The target is the bacterial UPF0102 protein E3J79_02255.

Target sequence: MITKQKALGNRGEKLVADKLEKQGFTILARNYRKQFGEIDLIASNKDLLIFVEVKLRSSNNIDLAELIVPVKQRRISAAAKAYIAEKNYTNKFCRFDVALIYTAADTPCITYIANAFYVCD

Starting minibinder sequence: MKKKKLFIDIDVQPLDKDKKSDEFIYEHQLGVIDEDGDIKYYPVEESKKPPTKEKLDKILEIVDKANEEISNPSEEDYQKIIEEIKKVLNQ

Backbone model:
């Protein structure tokens, strides 16, 4: 179970990154970590800088209102602000996305939720 | 059954970011990973409602069966799979 779930998660994250690239995004970072927060994927195109949280789930219940709890939103936001300052990305609009990877089936199933929450200025 | 692998991709986007209600568009796609690891997406159906658990389970069963039974799917095979998925989504 853990090995299968880990394999599906790794494949799901790759599919998410490939999906973003096909949409014209460049993957800038993976597993960006700070003391105060972390972000699974960071990508950009001409207009957007997006920060993606990748969640593994064994249930196909989609509750969009509870995807990322406020504490986690603040941690992701803090890491995003650090990244923006570190890389000088002050002229892009920010977007926070969530990718759900369904791990209860052998076939990969990815649900990608654009604009999952608003915390970047 | 060694080469290509099929998967389900669902894009969820808000209809209007300025609205109070959280109305969303759900775009279902059939994903295909070829033997080189390259990915192609085939659109299936767009809806304003998420699939129920029962519908999603049926869709994944369709794709699981295709992965097990079709070793080198043709474009015709993809269209047949897409039609089966559409039928489930529109029930």
């Amino acid at each position: 179970m853990i090995t299968k779930q880990k394999a599906l998660g790794n494949r799901g994250e790759k599919l998410v990154a490939d999906k973003l690239e096909k949409q014209g995004f460049t993957i800038l970072a993976r597993n960006y970590r700070k003391q105060f927060g972390e972000i699974d994927l960071i990508a950009s195109n001409k207009d957007l800088l997006i920060f993606v949280e990748v969640k593994l789930r064994s249930s196909n219940n989609i509750d969009l209102a509870e995807l990322i709890v406020p504490v986690k939103q603040r941690r992701i936001s803090a890491a995003a602000k650090a990244y923006i300052a570190e890389k000088n990305y002050t002229n892009k609009f920010c977007r926070f996305d969530v990718a759900l990877i369904y791990t209860a089936a052998d076939t990969p199933c990815i649900t990608y939720i654009a604009n999952a929450f608003y915390v970047c200025d | 059954m060694k080469k290509k692998k099929l998967f389900i991709d669902i894009d969820v986007q808000p209809l209007d970011k300025d609205k109070k209600s959280d109305e969303f568009i759900y775009e279902h796609q059939l994903g295909v990973i070829d033997e080189d690891g390259d990915i192609k997406y085939y659109p299936v159906e767009e809806s304003k409602k998420p699939p129920t658990k029962e519908k999603l389970d049926k869709i994944l069963e369709i794709v699981d069966k295709a992965n097990e039974e079709i070793s080198n799917p043709s474009e015709e095979d993809y269209q047949k799979i897409i039609e089966e998925i559409k039928k489930v989504l529109n029930q």

All structures and binding effects described here are computed rather than measured, and may be mistaken.

The first mutant, p.Ile8Asp, has far lower predicted affinity than the starting design, which remains the incumbent. Ile8, on the binder's first strand, forms backbone hydrogen bonds with target Pro108 and Ile110 and rests against Cys109. With aspartate, no reliable binding arrangement emerges, probably because burying a charge beside the paired strands is costly.

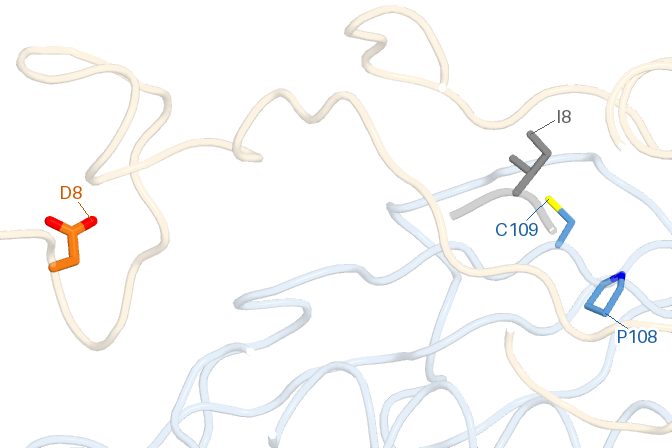
The p.Ile8Asp mutant is overlaid on the incumbent's pose near target Pro108 and Cys109, with the old side chain gray, the new one orange and target residues blue. Throughout, dashed lines are the polar contacts of just the one model drawn; a bond that most other predictions lack is treated as absent in the text.

With p.Ile10His/p.Ile39Tyr, the modelled interface deteriorates. His10 preserves the first strand's pairing with target Ile110 and Tyr112 and adds a hydrogen bond to Thr111. On the third strand, Tyr39 trades a backbone hydrogen bond to target Lys22 for a bond to Asp18 and contact with Leu15. New hydrogen bonds evidently do not guarantee improvement, though neither change can be blamed alone.

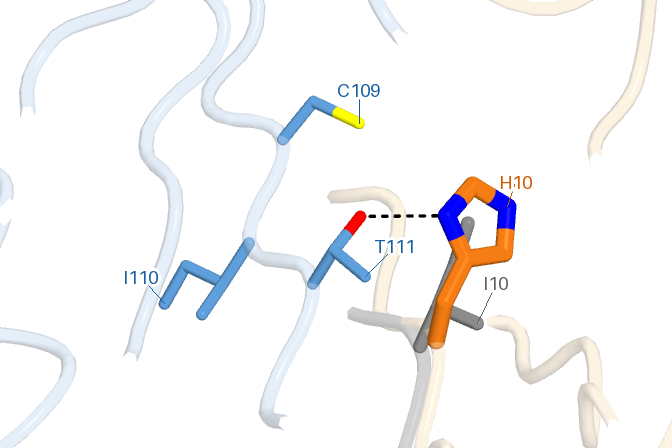
The p.Ile10His change is shown beside target Cys109, Ile110 and Thr111.

Predicted affinity is far lower for p.Ile10Phe. Isoleucine sits against target Thr111, whereas the phenylalanine mutant cannot be placed with confidence. Hydrophobicity alone seems insufficient here, and the ring may be too bulky.

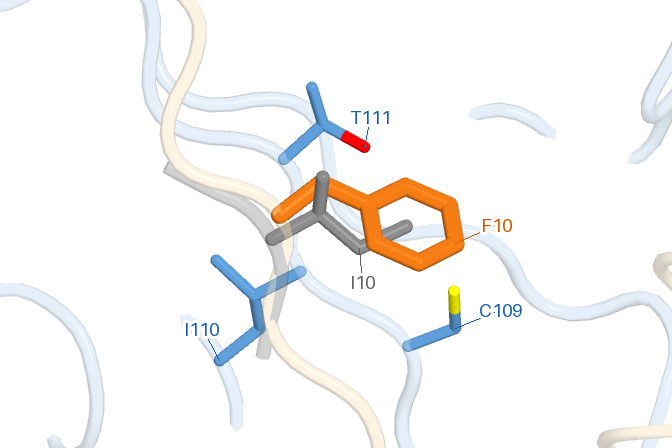
Target Cys109, Ile110 and Thr111 are drawn around p.Ile10Phe.

The modelled interface also deteriorates sharply with p.Ile10Glu. No dependable complex replaces the one in which isoleucine meets target Thr111. A carboxylate would plausibly shed water here without finding a compensating charge.

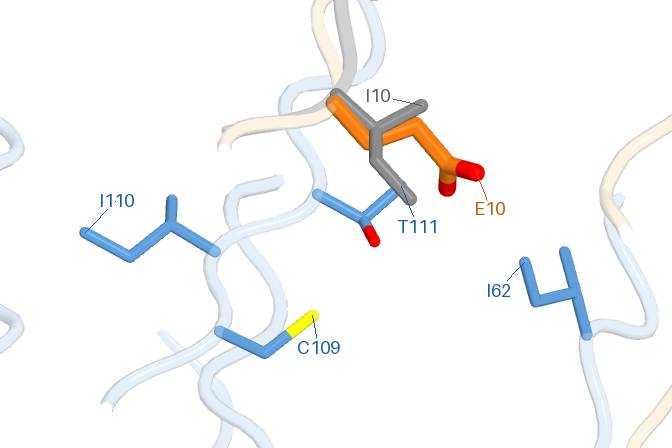
The p.Ile10Glu mutant is overlaid on the incumbent's pose, with target Ile62, Cys109, Ile110 and Thr111.

For p.Asp11Gln/p.Glu23Lys, predicted affinity is higher, and this mutant becomes the incumbent. On the first strand, Asp11's salt bridge to target Lys19 gives way to a glutamine that hydrogen-bonds to target Lys19 and Gln23 and lies against Tyr112. Binder loop position 23 has no lasting target contact before or after. Elsewhere, binder Lys5 exchanges an unfavorable approach to target Arg11 for bonds with Asp106. Glutamine's longer reach may explain the gain, but the two changes are not tested separately.

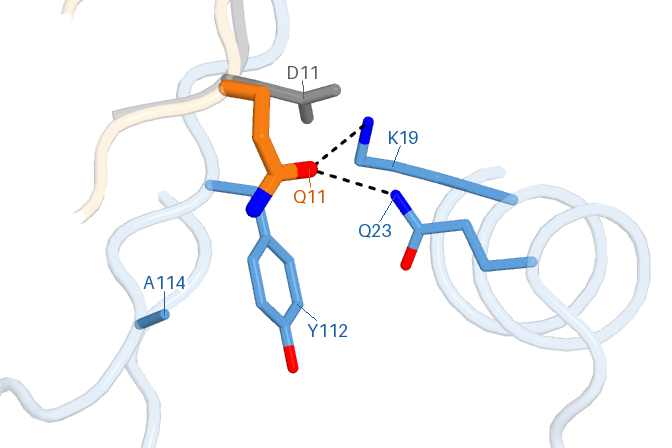
The p.Asp11Gln change appears with target Lys19, Gln23, Tyr112 and Ala114.

Against this new incumbent, p.Ile39Val/p.Tyr41His lowers predicted affinity. The original third-strand residues lean on a target helix, Ile39 at Asp18 and Tyr41 at Lys19 and Lys22. Their smaller replacements only graze it, suggesting that this strand needs enough side-chain bulk to span the gap.

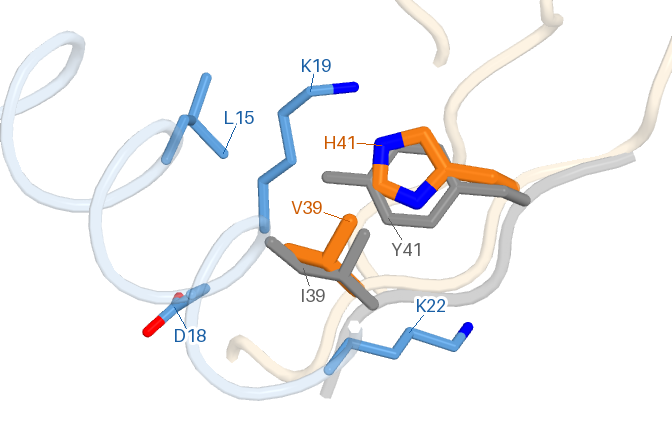
The p.Ile39Val/p.Tyr41His changes are shown with target Leu15, Asp18, Lys19 and Lys22.

Predicted affinity is essentially unchanged by p.Lys20Leu/p.Asp64Ser, so the incumbent stays. Leucine gives binder loop position 20, previously unengaged, contacts with target Ala116, Phe117 and Tyr118. In the binder's first helix, serine loses Asp64's hydrogen bond to target Thr107. A gain and a loss may cancel, or both may matter little.

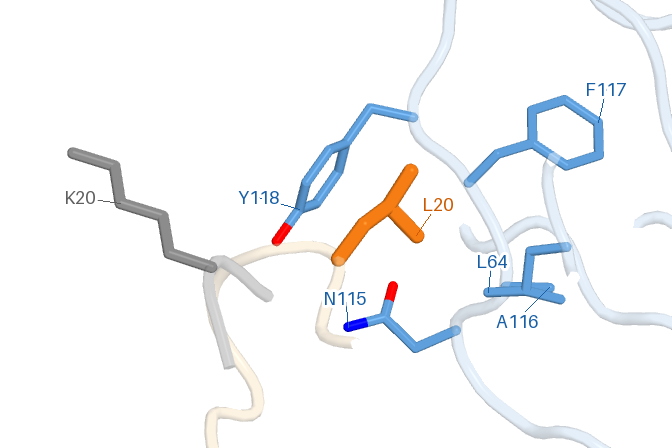
The p.Lys20Leu change is shown with target Leu64 and Asn115 through Tyr118, the old binder overlaid on the new pose.

The modelled interface deteriorates with p.Lys20Glu/p.Tyr41Asn. Binder position 20 stays unengaged, while Asn41 loses the tyrosine's contacts with target Lys19 and Lys22. This fits the earlier suggestion that position 41 needs reach, although the charge reversal in the loop could also contribute.

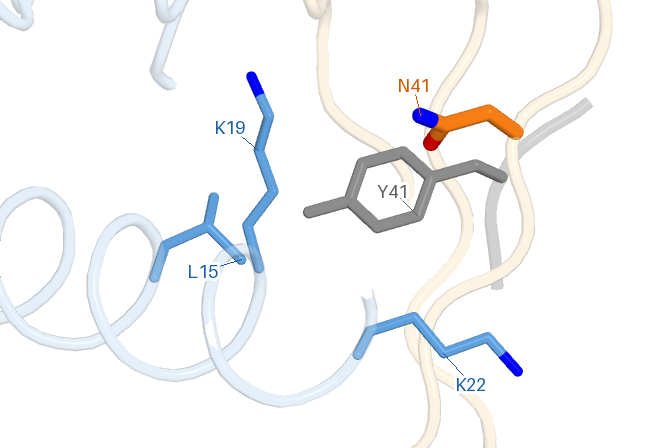
Target Leu15, Lys19 and Lys22 are drawn near p.Tyr41Asn.

The mutant p.Ile10Asn/p.Phe24Leu has much lower predicted affinity. Asn10 retains the backbone pairing and adds a hydrogen bond to target Thr111, while second-strand Leu24 still touches target Leu64. These contacts do not explain so large a drop. Together with the other substitutions at position 10, it suggests a preference for isoleucine's shape and nonpolar surface, though Leu24 may share responsibility.

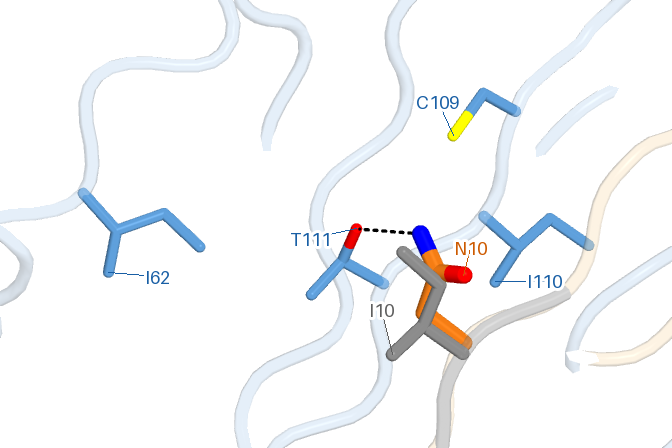
The p.Ile10Asn change is shown among target Ile62, Cys109, Ile110 and Thr111.

With p.Phe7Lys/p.Asp9Gln, the modelled interface deteriorates severely. The first strand loses both Phe7's packing against target Pro108 and Ile110 and Asp9's salt bridge to target Lys19. The binder adopts a different pose, with Gln9 against target Phe93 and Lys7 lacking a stable partner. One or both original residues probably help set the binder's orientation.

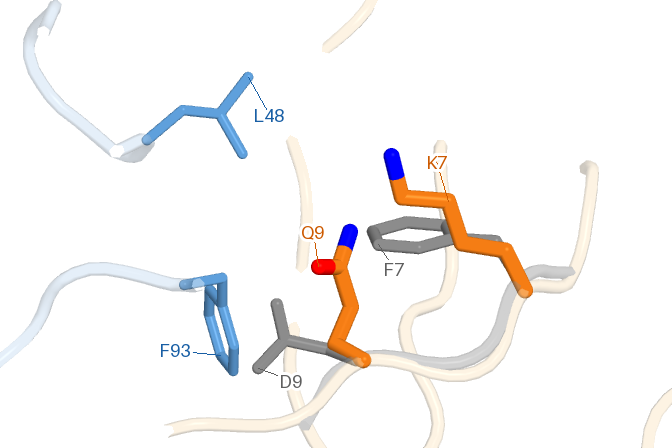
The p.Phe7Lys/p.Asp9Gln changes appear with target Leu48 and Phe93, the old binder overlaid on the new pose.

Predicted affinity is lower for p.Lys19Gly. The binder's own Lys19 lies in a loop against target Tyr118, and glycine substitutes a backbone hydrogen bond for that packing. Lost side-chain contact or a floppier loop could account for the cost.

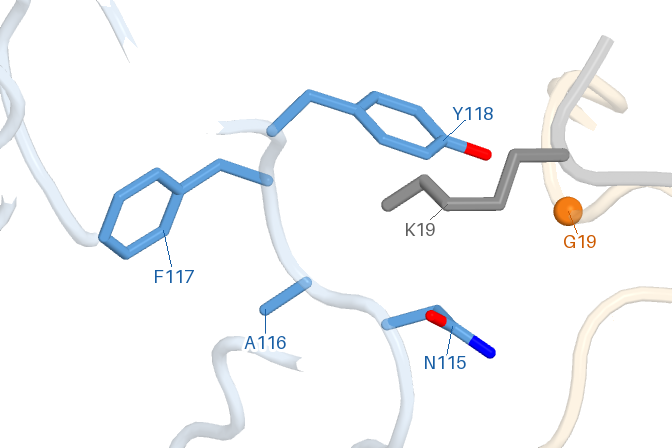
The p.Lys19Gly change is drawn beside target Asn115, Ala116, Phe117 and Tyr118.

The pair p.Lys19Arg/p.Lys20Asn leaves predicted affinity about level and is not carried forward. Neither new loop residue holds a persistent target contact, so position 19 no longer rests on target Tyr118. That contact therefore looks dispensable, making flexibility the more plausible explanation for the glycine result.

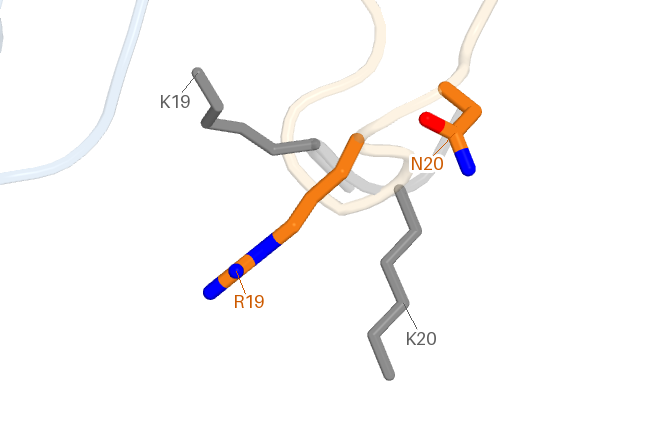
The p.Lys19Arg/p.Lys20Asn changes are shown with the old binder overlaid on the new pose and no target residue near enough to draw.

Introducing p.Pro14Gln makes the modelled interface deteriorate. Pro14, on the first strand, only brushes target Ala114 and Asn115, and glutamine finds no regular partner. Nearby, binder Val12 loses its backbone hydrogen bond to target Ala114. Proline's rigidity may hold this end of the strand in position for pairing.

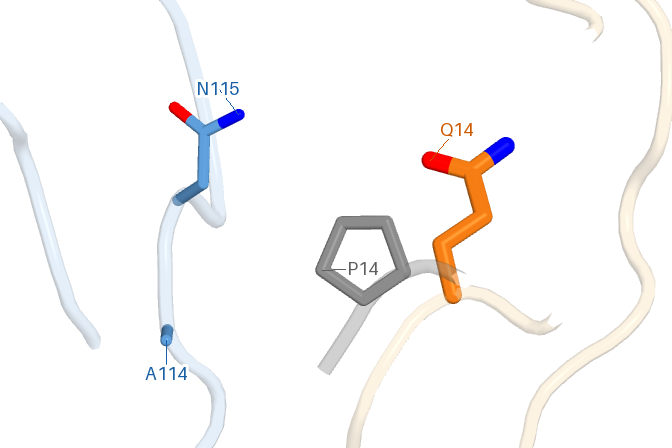
Target Ala114 and Asn115 are shown next to p.Pro14Gln.

For p.Phe7Asn, predicted affinity is far lower. The ring's contacts with target Pro108 and Ile110 give way to a glancing touch on Thr107, and binder Ile8 loses its backbone bond to target Pro108. This single change shows that position 7 matters in its own right, probably because its nonpolar packing steadies the neighboring strand pairing.

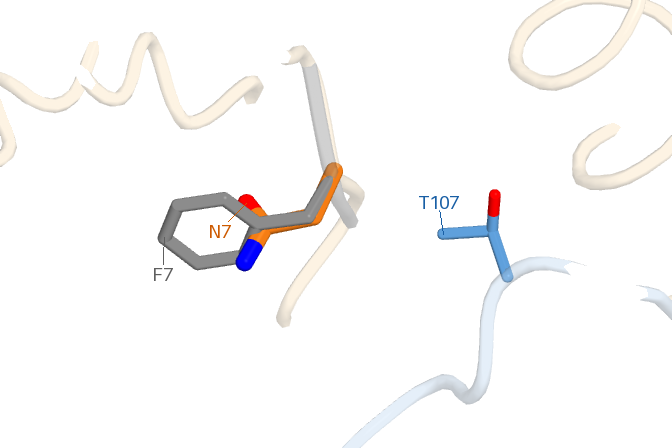
The p.Phe7Asn change appears with target Thr107, the old binder overlaid on the new pose.

With p.Ile33Glu, the modelled interface improves, and the mutant takes over as incumbent. On the second strand, isoleucine's contact with target Leu15 is replaced by salt bridges to Arg11 and Lys14 on the target helix. Matching this positive patch apparently outweighs the lost packing, even though binder Lys5 also gives up its bonds to target Asp106.

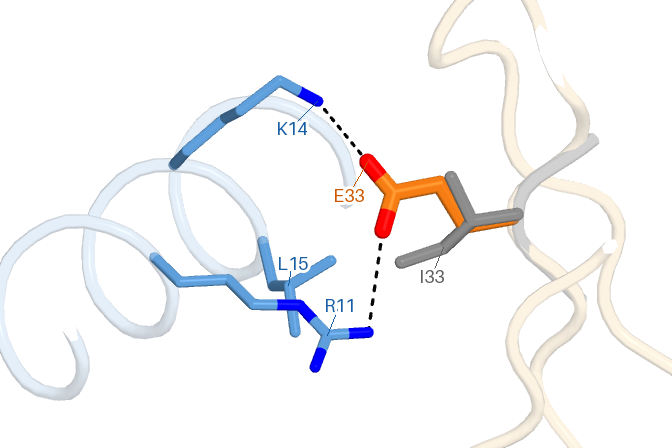
The p.Ile33Glu change is shown with target Arg11, Lys14 and Leu15.

Predicted affinity holds roughly steady with p.Phe7Tyr/p.Leu60Thr, and the incumbent is retained. Tyr7 keeps the ring's contacts with target Leu15 and Pro108 and adds Ile110. In the binder's first helix, Thr60 exchanges leucine's packing against target Tyr102, Ala104, Thr107 and Cys109 for a hydrogen bond to target Asn60. Both changes may be tolerated, or their effects may offset each other.

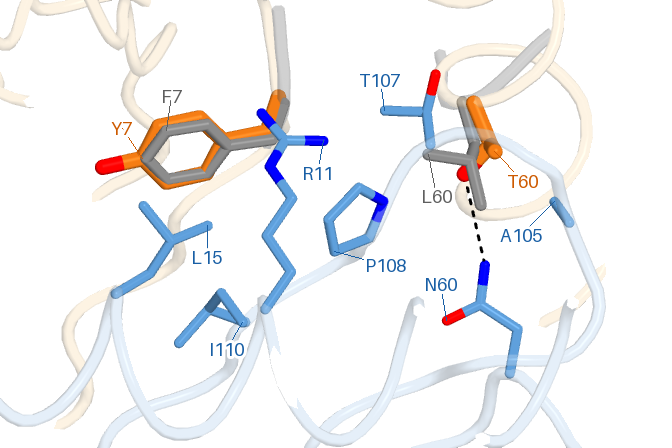
The p.Phe7Tyr/p.Leu60Thr changes are drawn with target residues including Leu15, Asn60, Thr107, Pro108 and Ile110.

The best design overall carries p.Asp11Gln/p.Glu23Lys/p.Ile33Glu. Its interface is modelled with confidence, and its predicted affinity is far higher than the starting design's.

Final sequence: MKKKKLFIDIQVQPLDKDKKSDKFIYEHQLGVEDEDGDIKYYPVEESKKPPTKEKLDKILEIVDKANEEISNPSEEDYQKIIEEIKKVLNQ

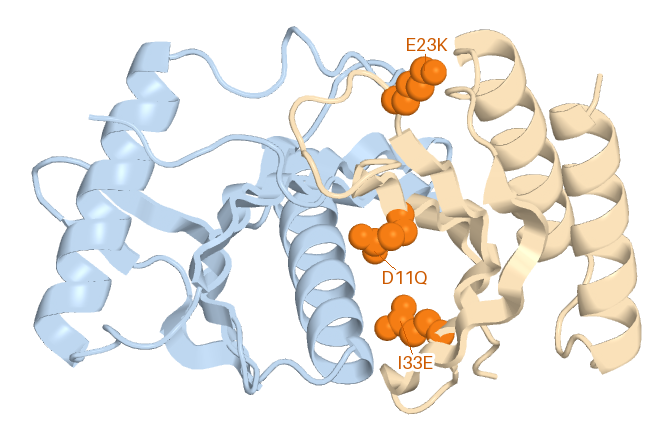
The whole final complex shows the target in pale blue and the binder in pale orange, with the side chains from p.Asp11Gln/p.Glu23Lys/p.Ile33Glu as orange spheres.

The predictions favor a binder whose first strand pairs with the target backbone from Pro108 to Ala114, using Ile8, Ile10 and Val12. Isoleucine is preferred over everything tried at positions 8 and 10, which points to branched, nonpolar side chains of moderate size. This stretch does best flanked by an aromatic ring at position 7, against target Leu15 and Pro108, and by proline at 14.

Facing the target helix, the favored chemistry is more polar: glutamate at binder position 33 for target Arg11 and Lys14, aspartate at 9 for target Lys19, and glutamine at 11 for target Lys19 and Gln23. Binder Ile39 and Tyr41 supply packing along the same helix. Of these preferences, only the one at 33 rests on an isolated change. The binder's first helix adds contacts through Leu56, Leu60 and Asp64, with some apparent latitude at the latter two.

The predictions argue against acidic residues at binder positions 8 and 10, a bulky ring at 10, loss of the ring at 7 and glycine at 19, and more tentatively against smaller side chains at 39 and 41. They give no support to trading well-fitted nonpolar packing in the paired strand for an extra hydrogen bond.